Mutating a minibinder against a Streptomyces PE-PGRS family protein

The target is a PE-PGRS family protein from Streptomyces.

Target sequence: MGDLYPDVVASGGLGAAVREAARWRGRDVGVPDWATEDVTVETTRGYVSVDPSDEERLFRVRVHIPGFAWEIGATDDLGLLVDVIAAWRDGVPLDVLAEEFAFLELEEFAGALDRGEPTAAQWTDLLSSDSGPGDLLRRLHSDEVLRNMFPTVTHGAVRLRVDPLNRASRQVLVHDLREGRYEVLRPGTAWAEVSAEDLVPHLRAALDEDR

Starting minibinder sequence: GRVKSAKFKAAGEEIDLNSYEKIMDYLSRSVAERMKVVALVRKALDEGEDIIVDLDGEDHPVSEEAKEEMEKMSPGDYIQYIDDLFDELADMLE

Co-folded model of the target and the binder:
Amino acid sequence: MGDLYPDVVASGGLGAAVREAARWRGRDVGVPDWATEDVTVETTRGYVSVDPSDEERLFRVRVHIPGFAWEIGATDDLGLLVDVIAAWRDGVPLDVLAEEFAFLELEEFAGALDRGEPTAAQWTDLLSSDSGPGDLLRRLHSDEVLRNMFPTVTHGAVRLRVDPLNRASRQVLVHDLREGRYEVLRPGTAWAEVSAEDLVPHLRAALDEDR
Amino acid sequence: GRVKSAKFKAAGEEIDLNSYEKIMDYLSRSVAERMKVVALVRKALDEGEDIIVDLDGEDHPVSEEAKEEMEKMSPGDYIQYIDDLFDELADMLE
Repeated sequence: MGDLYPDVVASGGLGAAVREAARWRGRDVGVPDWATEDVTVETTRGYVSVDPSDEERLFRVRVHIPGFAWEIGATDDLGLLVDVIAAWRDGVPLDVLAEEFAFLELEEFAGALDRGEPTAAQWTDLLSSDSGPGDLLRRLHSDEVLRNMFPTVTHGAVRLRVDPLNRASRQVLVHDLREGRYEVLRPGTAWAEVSAEDLVPHLRAALDEDR
Repeated sequence: GRVKSAKFKAAGEEIDLNSYEKIMDYLSRSVAERMKVVALVRKALDEGEDIIVDLDGEDHPVSEEAKEEMEKMSPGDYIQYIDDLFDELADMLE
């Protein structure tokens, strides 16, 4: 750390360095005063973290939402790091960011999230995969209400959330028990076992009760 | 339900996760607030201590392999790992 990042060490840590650089540049990046060691920045489109490389001077910028993280780019310049974090936090469209900052790498999902299309993009990705619970995913997606919820797959189970950016938003979890049986969970309630023909109506009713 | 109570234990501190509502309240806090749990995990790893998930009073220490993986994580990945664990615990509670 010290040999590659003398400015970071002199400031007392990465968070301190980013705050100092932001102040000098007249920017607000949202690093808390108590966060001297780390950069994690809350935004309306996920949280940003910075991961300095151990092998060379390089600040990797990553964005996180529940279930996903991706690197949006990397720079060795603390001032550019501040500028891109501030712009991301301000909601600057990813297409504009990619044109303004040559070091950014545009990922397709990040673009879909930026355009407000993450749910449809995620369904397309999951349904095209050979390695998931495809029959369950197709059954859920066939319903016009459930396909508007953000899907994730964990250990073969499918979770549907209303808001991909909020872990606490309304959600249901579905396990395929095989032989046309499913186990469903509305968080805060007991698991229920349902038949295949009752699955979609059960989930819709459960979600309506939470409105 | 599956379990009636859960606790997360690290660095001599306990975090009560005894209801779905408590876990969701935690997960709804700012990233900065959730970094406090990451700090406990880092302290436990630095001191060679166990990180424990307590389910209905039974201690389940995190495996040595998982601890080795956590030692390599960036702060953002740490938060996500802990949040995912708390999601799983919320699924287990009655």

All structures and binding outcomes here are computed predictions, with no experimental measurements behind them.

The first candidate carries Y20M, V31H and D77W, and its predicted grip on the target loosens sharply. In the starting binder, Tyr20 rests against target Pro187, Val31 nestles among target Thr40, Glu42 and Tyr47, and Asp77 forms a salt bridge with target Arg62. The variant cannot be placed reliably on the target, so the damage cannot be traced to one mutation. The starting design remains the running best.

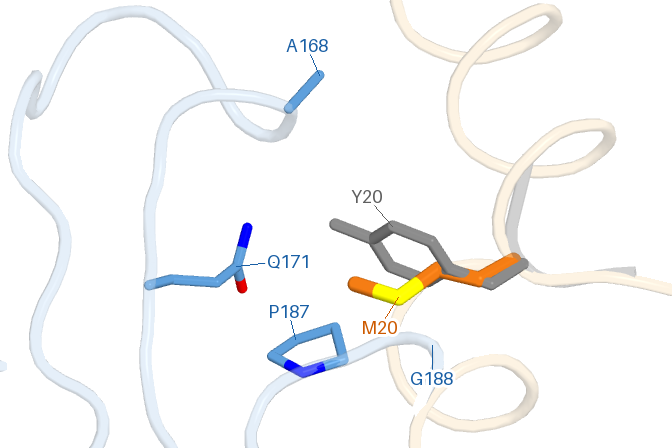
Y20M is laid onto the earlier design's pose near target Ala168, Gln171 and Pro187, with the old side chain gray, the new one orange and target residues blue. These views use one predicted model apiece and draw its polar contacts as dashes; some don't hold up in repeat predictions, and the text doesn't count them.

For the P61V and Y81E candidate, predicted binding persists essentially unchanged. Binder position 61, in strand 4, and position 81, in helix 4, make no lasting contact with the target before or after. A salt bridge from binder Arg2 to target Glu183 disappears at no evident cost. Neither mutation is kept.

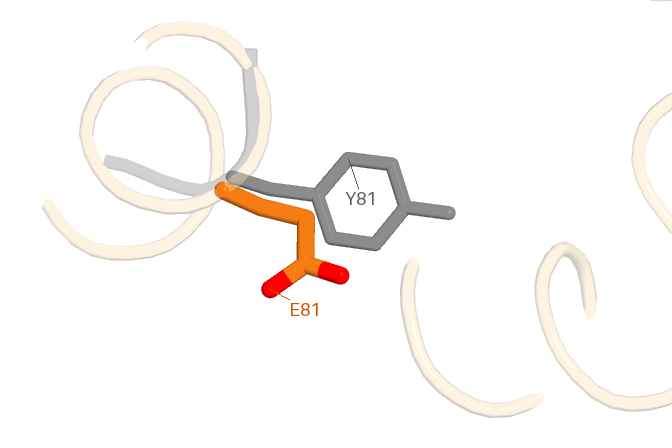
Y81E is shown with no target residue close enough to be drawn.

Combining Y20L with G76W greatly weakens predicted binding, leaving no dependable bound arrangement, and both are dropped. Binder Gly76, in helix 4, ordinarily makes a backbone hydrogen bond to target Tyr47. Glycine lets a backbone approach closely, so tryptophan plausibly finds no room, although the change beside target Pro187 may also contribute.

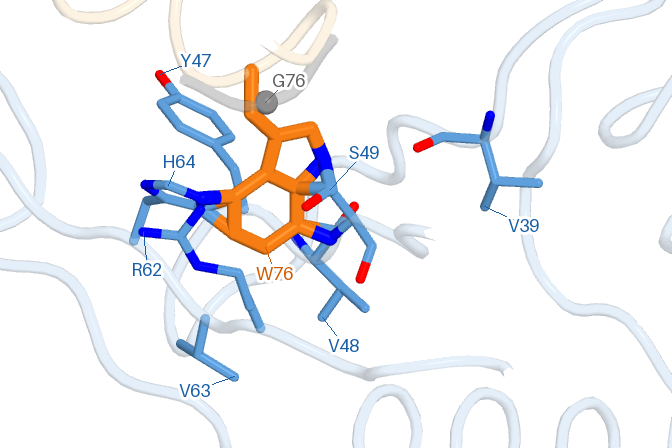
G76W is shown with target Tyr47, Ser49, Arg62 and His64.

Together, R2K and Q80L push predicted binding far downward, and neither is retained. Binder Gln80, in helix 4, had hydrogen-bonded to target His64 and the backbone of Ile65 and Phe68, while binder Arg2 met target Glu183 and Trp191. The variant's placement is uncertain. Lysine preserves arginine's charge, whereas leucine's side chain cannot hydrogen-bond, making Q80L the likelier cause.

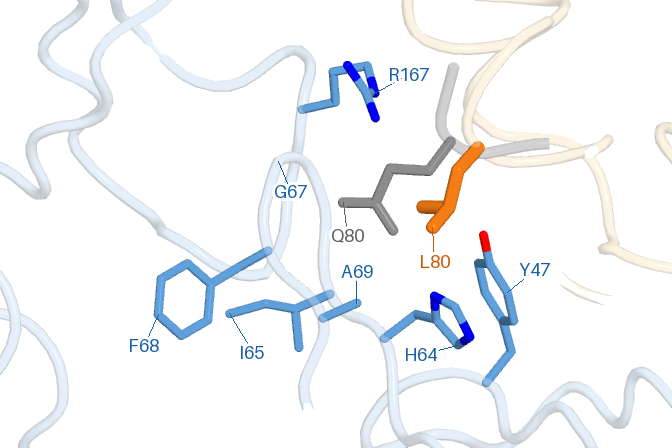
Q80L is shown among target His64, Ile65 and Phe68.

With Y20I and D87Y in place, the binder is predicted to underperform the running best, which stands. Binder Ile20 still touches target Pro187. On helix 4, Tyr87 lies against target Arg159, Arg167 and Gln171 and hydrogen-bonds to the glutamine, but Asp87's salt bridges to target Arg161 and Arg167 are gone, as is binder Arg2's bridge. The added packing may not repay the lost charge pairing.

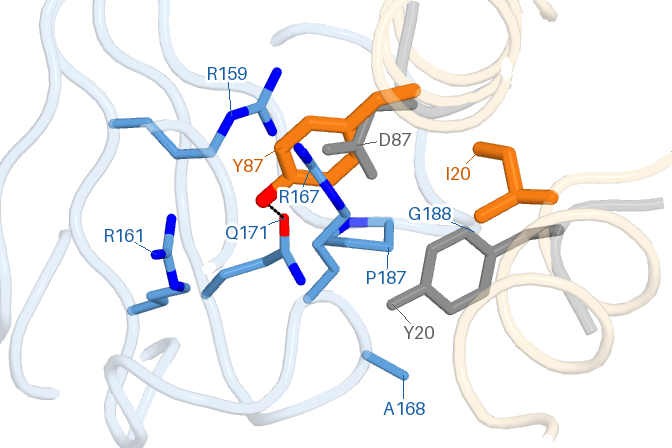
D87Y and Y20I are shown with target Arg159, Arg161, Arg167, Gln171 and Pro187.

R42P, D77P and I79L leave modelled target engagement comparable to the running best, and the set is not adopted. The prolines remove salt bridges to target Asp38 and Arg62, and binder Leu79 keeps contact with target Tyr47 but not Thr40. Meanwhile, binder Ser74 gains a hydrogen bond to the backbone of target Val50, and binder Gln80 settles against target His64. Either those bridges matter little or the other changes compensate.

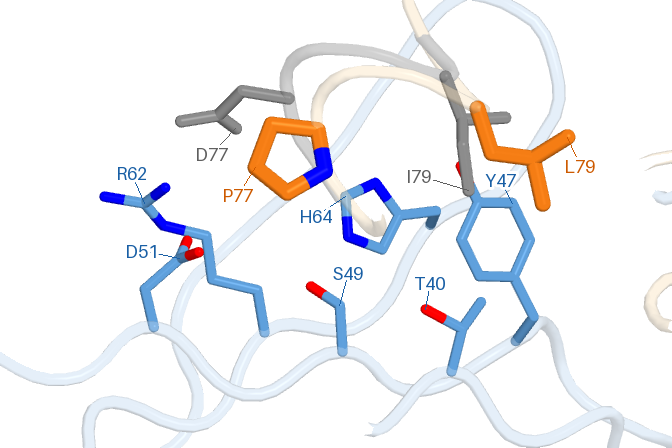
I79L and D77P are shown with target Thr40, Tyr47, Ser49 and Arg62.

The predicted grip of the P75G and I79L candidate tightens. Early in helix 4, binder Pro75 had simply leaned on target Asp38, whereas Gly75 makes a backbone hydrogen bond to it. Glycine has the backbone NH that proline lacks, which may explain the gain, though the mutations are not separated. Binder Leu79 again meets target Tyr47, and binder Gln80 adds packing against target His64. This candidate becomes the running best.

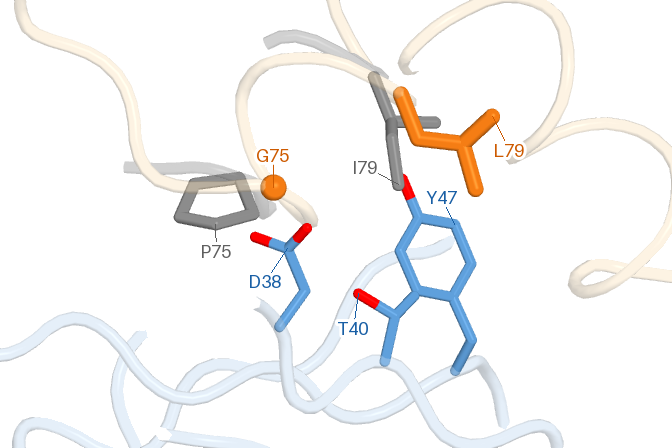
I79L and P75G are shown with target Asp38, Thr40 and Tyr47.

For the L27M, Q80N and E94R candidate, predicted binding deteriorates severely. Binder Asn80 retains a backbone hydrogen bond to target Tyr47 but loses the bonds to target His64 and Ile65, suggesting that the shorter amide cannot reach them. Binder Met27 only grazes target Arg167, where leucine had packed, and position 94 stays out of steady contact. All three are discarded.

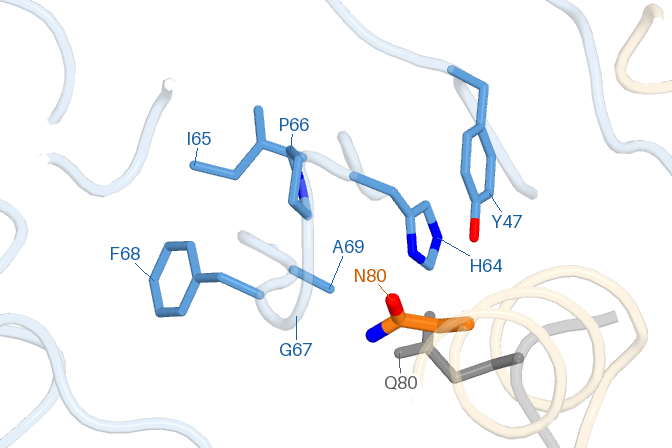
Q80N is shown with target Tyr47, His64, Ile65 and Phe68.

The combination of R2A, S74P and D87E improves predicted binding. Binder Glu87, a methylene longer than aspartate, keeps the salt bridges to target Arg161 and Arg167 and also reaches Arg159. Binder Ala2 gives up target Trp191, while binder Pro74 sits against target Asp51 as serine did, and binder Asp77 no longer crowds that like charge. Glutamate's reach is an appealing explanation, but it is not tested alone. All three enter the running best.

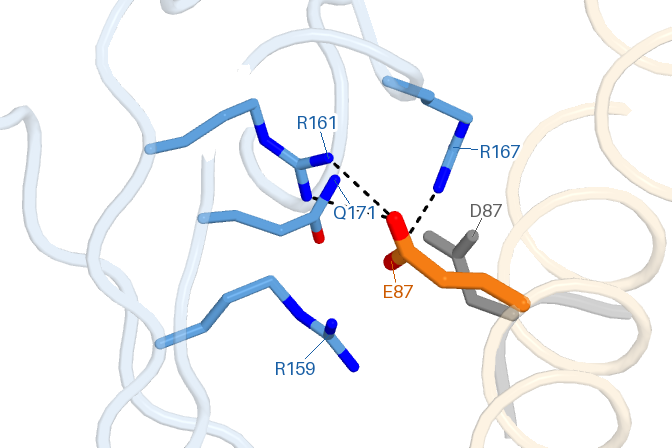
D87E is shown with target Arg159, Arg161, Arg167 and Gln171.

E87K and E88M push predicted binding downward and are left behind. Binder Lys87 replaces the salt bridges with a positive charge near target Arg159, which is probably repulsive. Its hydrogen bond to target Gln171, the packing of binder Met88 against target Leu173, and a bridge from binder Asp83 to target Arg167 apparently fail to compensate.

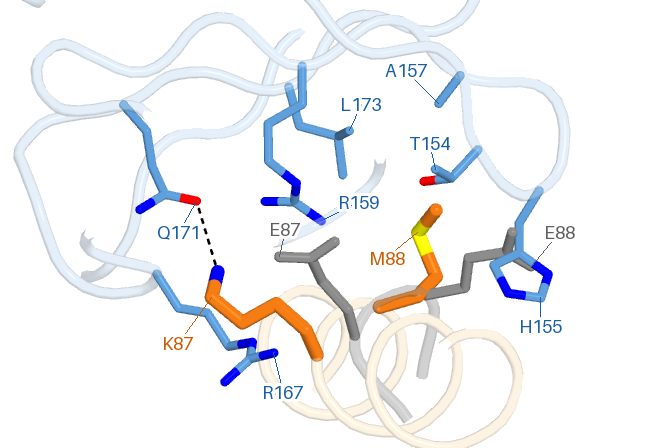
E87K and E88M are shown with target His155, Arg159, Arg167, Gln171 and Leu173.

With V31R, D84A and E87K, the binder is expected to fall far short of the running best, so none carries forward. No trustworthy complex emerges, and only the old contacts offer clues. Binder Asp84 and Glu87 both paired with target Arg167, so the mutations strip negative charge from beside a basic patch. They also put a long, charged side chain where binder Val31 fitted against target Tyr47.

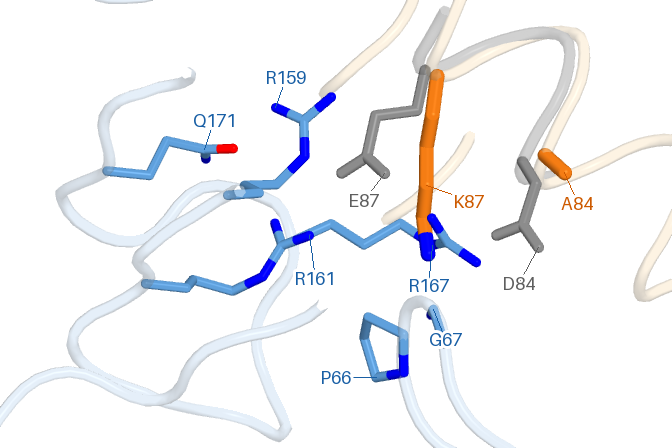
E87K and D84A are laid onto the earlier design's pose near target Arg159, Arg161 and Arg167.

P74S and Y78L raise modelled target engagement above the running best, and both are kept. The restored binder Ser74 still touches target Asp51, and position 78 in helix 4 has no persistent target contact with either side chain. Elsewhere, binder Glu88 gains a hydrogen bond to target His155, but binder Met24 leaves target Ala168 and binder Asp77 again approaches target Asp51. These mixed shifts do not clearly explain the gain.

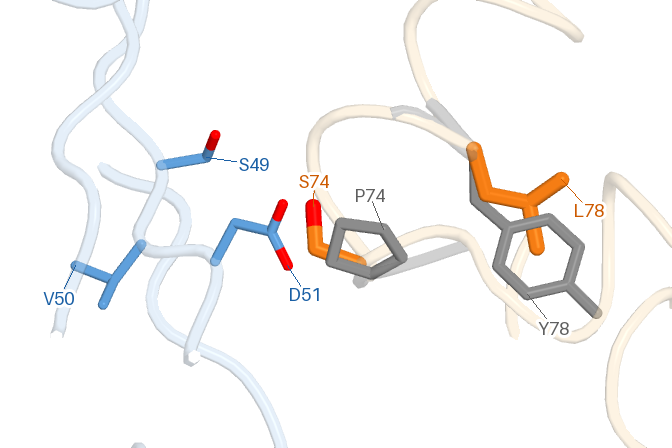
P74S and Y78L are shown with target Ser49, Val50 and Asp51.

The predicted grip of the Y20T and A32Y candidate neither tightens nor loosens appreciably. Binder Thr20, in helix 1, loses touch with target Pro187, while binder Tyr32, in helix 2, lies against target Pro32 and Trp34. The changes may cancel, or both sites may count for little. The running best is unchanged.

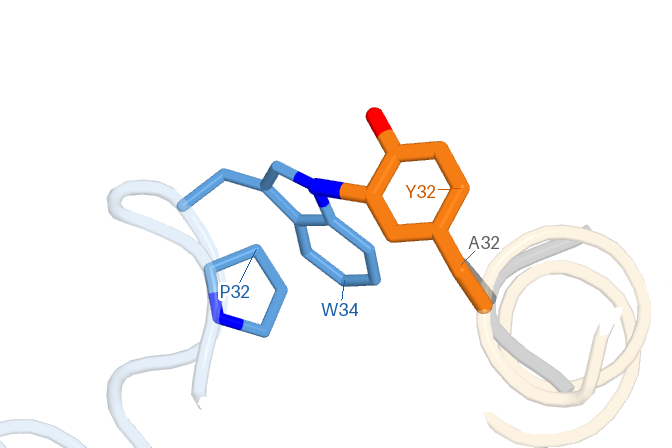
A32Y is shown with target Pro32 and Trp34.

For the G75P and L79V candidate, computed binding deteriorates, so the binder keeps Gly75 and Leu79. Restoring proline removes the backbone hydrogen bond to target Asp38, and binder Arg42 loses its salt bridge to the same residue. Binder Val79 still contacts target Tyr47. This supports the value of a free backbone NH at position 75, although the smaller valine could share responsibility.

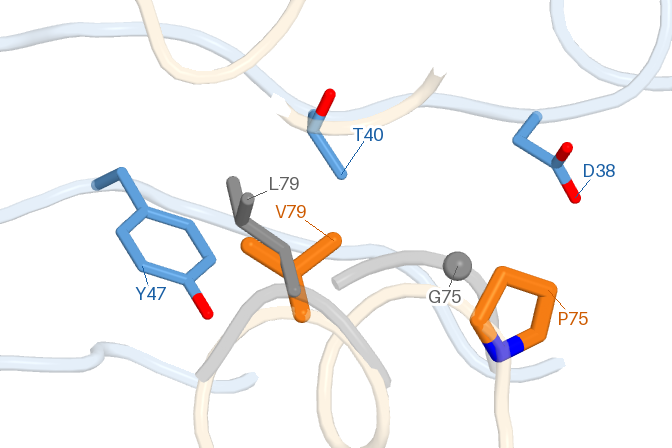
G75P and L79V are shown with target Asp38, Thr40 and Tyr47.

S74H with G76S greatly weakens predicted binding, and the pair is set aside. Binder His74 hydrogen-bonds to target Asp51, while binder Ser76 keeps the backbone bond to target Tyr47 and adds a bond to target Ser49. Binder Glu88 loses its bond to target His155, but the contacts hardly explain so large a drop. Perhaps even a small side chain at position 76 strains the fit.

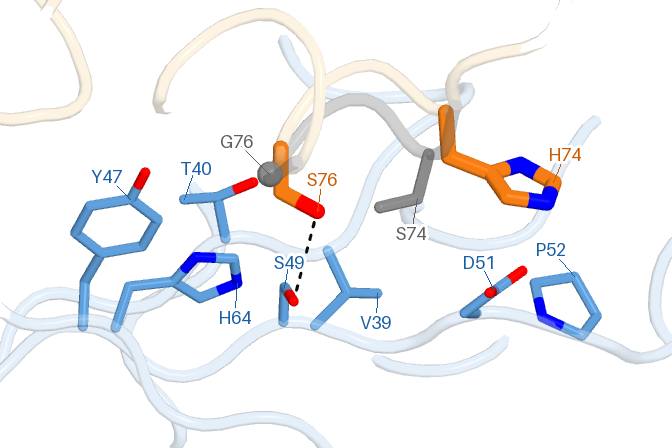
G76S and S74H are shown with target Thr40, Tyr47, Ser49, Asp51 and Pro52.

A32G and E87Q move predicted binding basically nowhere and are not carried forward. Binder position 32 just brushes target Trp34 either way. Binder Gln87 loses the salt bridges but still lies along target Arg159 and hydrogen-bonds to target Arg161. This suggests that length and polarity can serve here even without a negative charge.

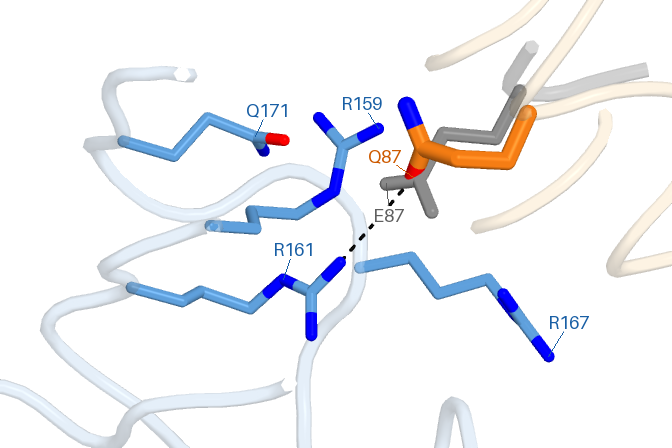
E87Q is shown with target Arg159, Arg161, Arg167 and Gln171.

With Y20T, V31N and D83Q in place, the binder is predicted to underperform the running best by a wide margin, and none is kept. Binder Asn31 retains the backbone hydrogen bond to target Glu42 and contact with Tyr47, but loses target Thr40. Binder position 83 is marginal before and after, and Y20T, which again gives up target Pro187, appeared earlier in a neutral candidate. Suspicion therefore falls on putting a polar amide in valine's place.

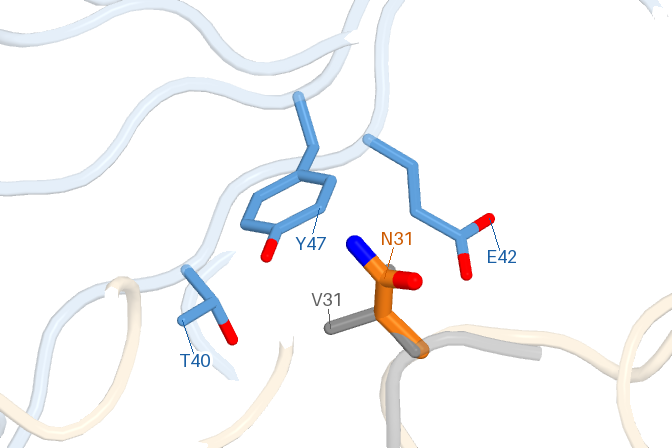
V31N is shown with target Thr40, Glu42 and Tyr47.

M35R, G76F and E87D leave modelled target engagement far below the running best, with no credible bound position, and are dropped. Binder Met35 had rested on target Asp38 and Thr40. Aspartate at binder position 87 was compatible with the starting complex, so the more probable culprits are arginine at 35 and especially phenylalanine at 76, where helix 4 closely approaches target Tyr47.

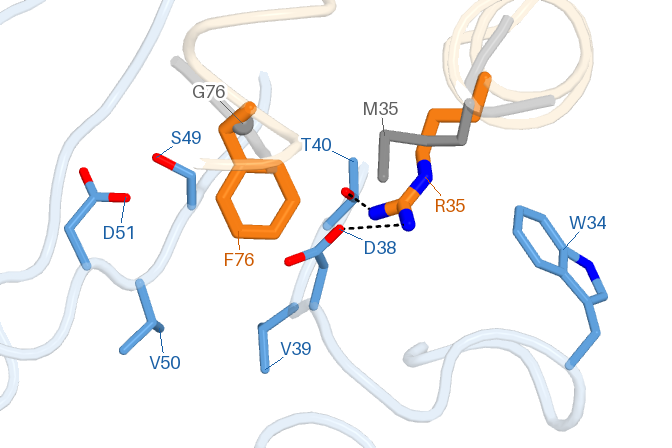
G76F and M35R are shown with target Trp34, Asp38, Thr40 and Ser49.

The best design overall is the candidate that introduced P74S and Y78L. It differs from the start by R2A, P75G, Y78L, I79L and D87E, has a confidently modelled interface, and is predicted to bind far better.

Its sequence: GAVKSAKFKAAGEEIDLNSYEKIMDYLSRSVAERMKVVALVRKALDEGEDIIVDLDGEDHPVSEEAKEEMEKMSGGDLLQYIDDLFEELADMLE

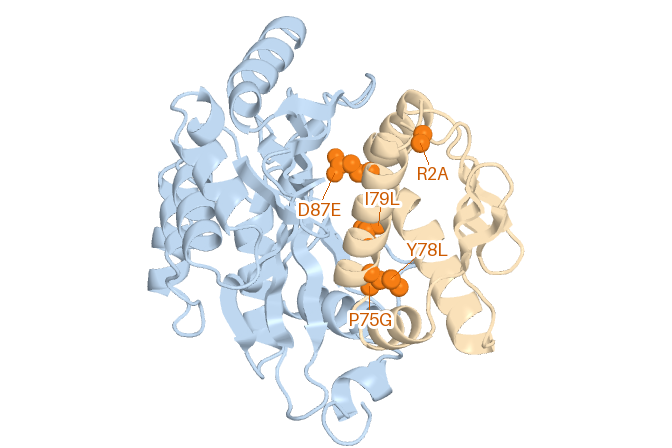
The whole final complex is shown with the target pale blue, the binder pale orange and the side chains that differ from the start as orange spheres.

The predictions favor a binder whose helix 4 begins close against the target, with Gly75 and Gly76 making backbone hydrogen bonds to target Asp38 and Tyr47. Further along, they favor an aliphatic residue such as Leu79 against target Tyr47, and Gln80 reaching target His64 and the nearby backbone. From helix 2, the compact, nonpolar Val31 suits the patch formed by target Thr40, Glu42 and Tyr47. Toward the end of helix 4, binder Asp84, Glu87 and Asp91 complement the cluster of target Arg159, Arg161 and Arg167, with glutamine apparently acceptable at 87.

The predictions argue against proline at binder position 75, added bulk at 76, a shorter or nonpolar residue at 80, polar or charged replacements at 31, and lysine or tyrosine at 87. Binder positions 2, 32, 61 and 81 look more forgiving. Because every candidate combines mutations, these preferences are inferences, firmest where different candidates point the same way.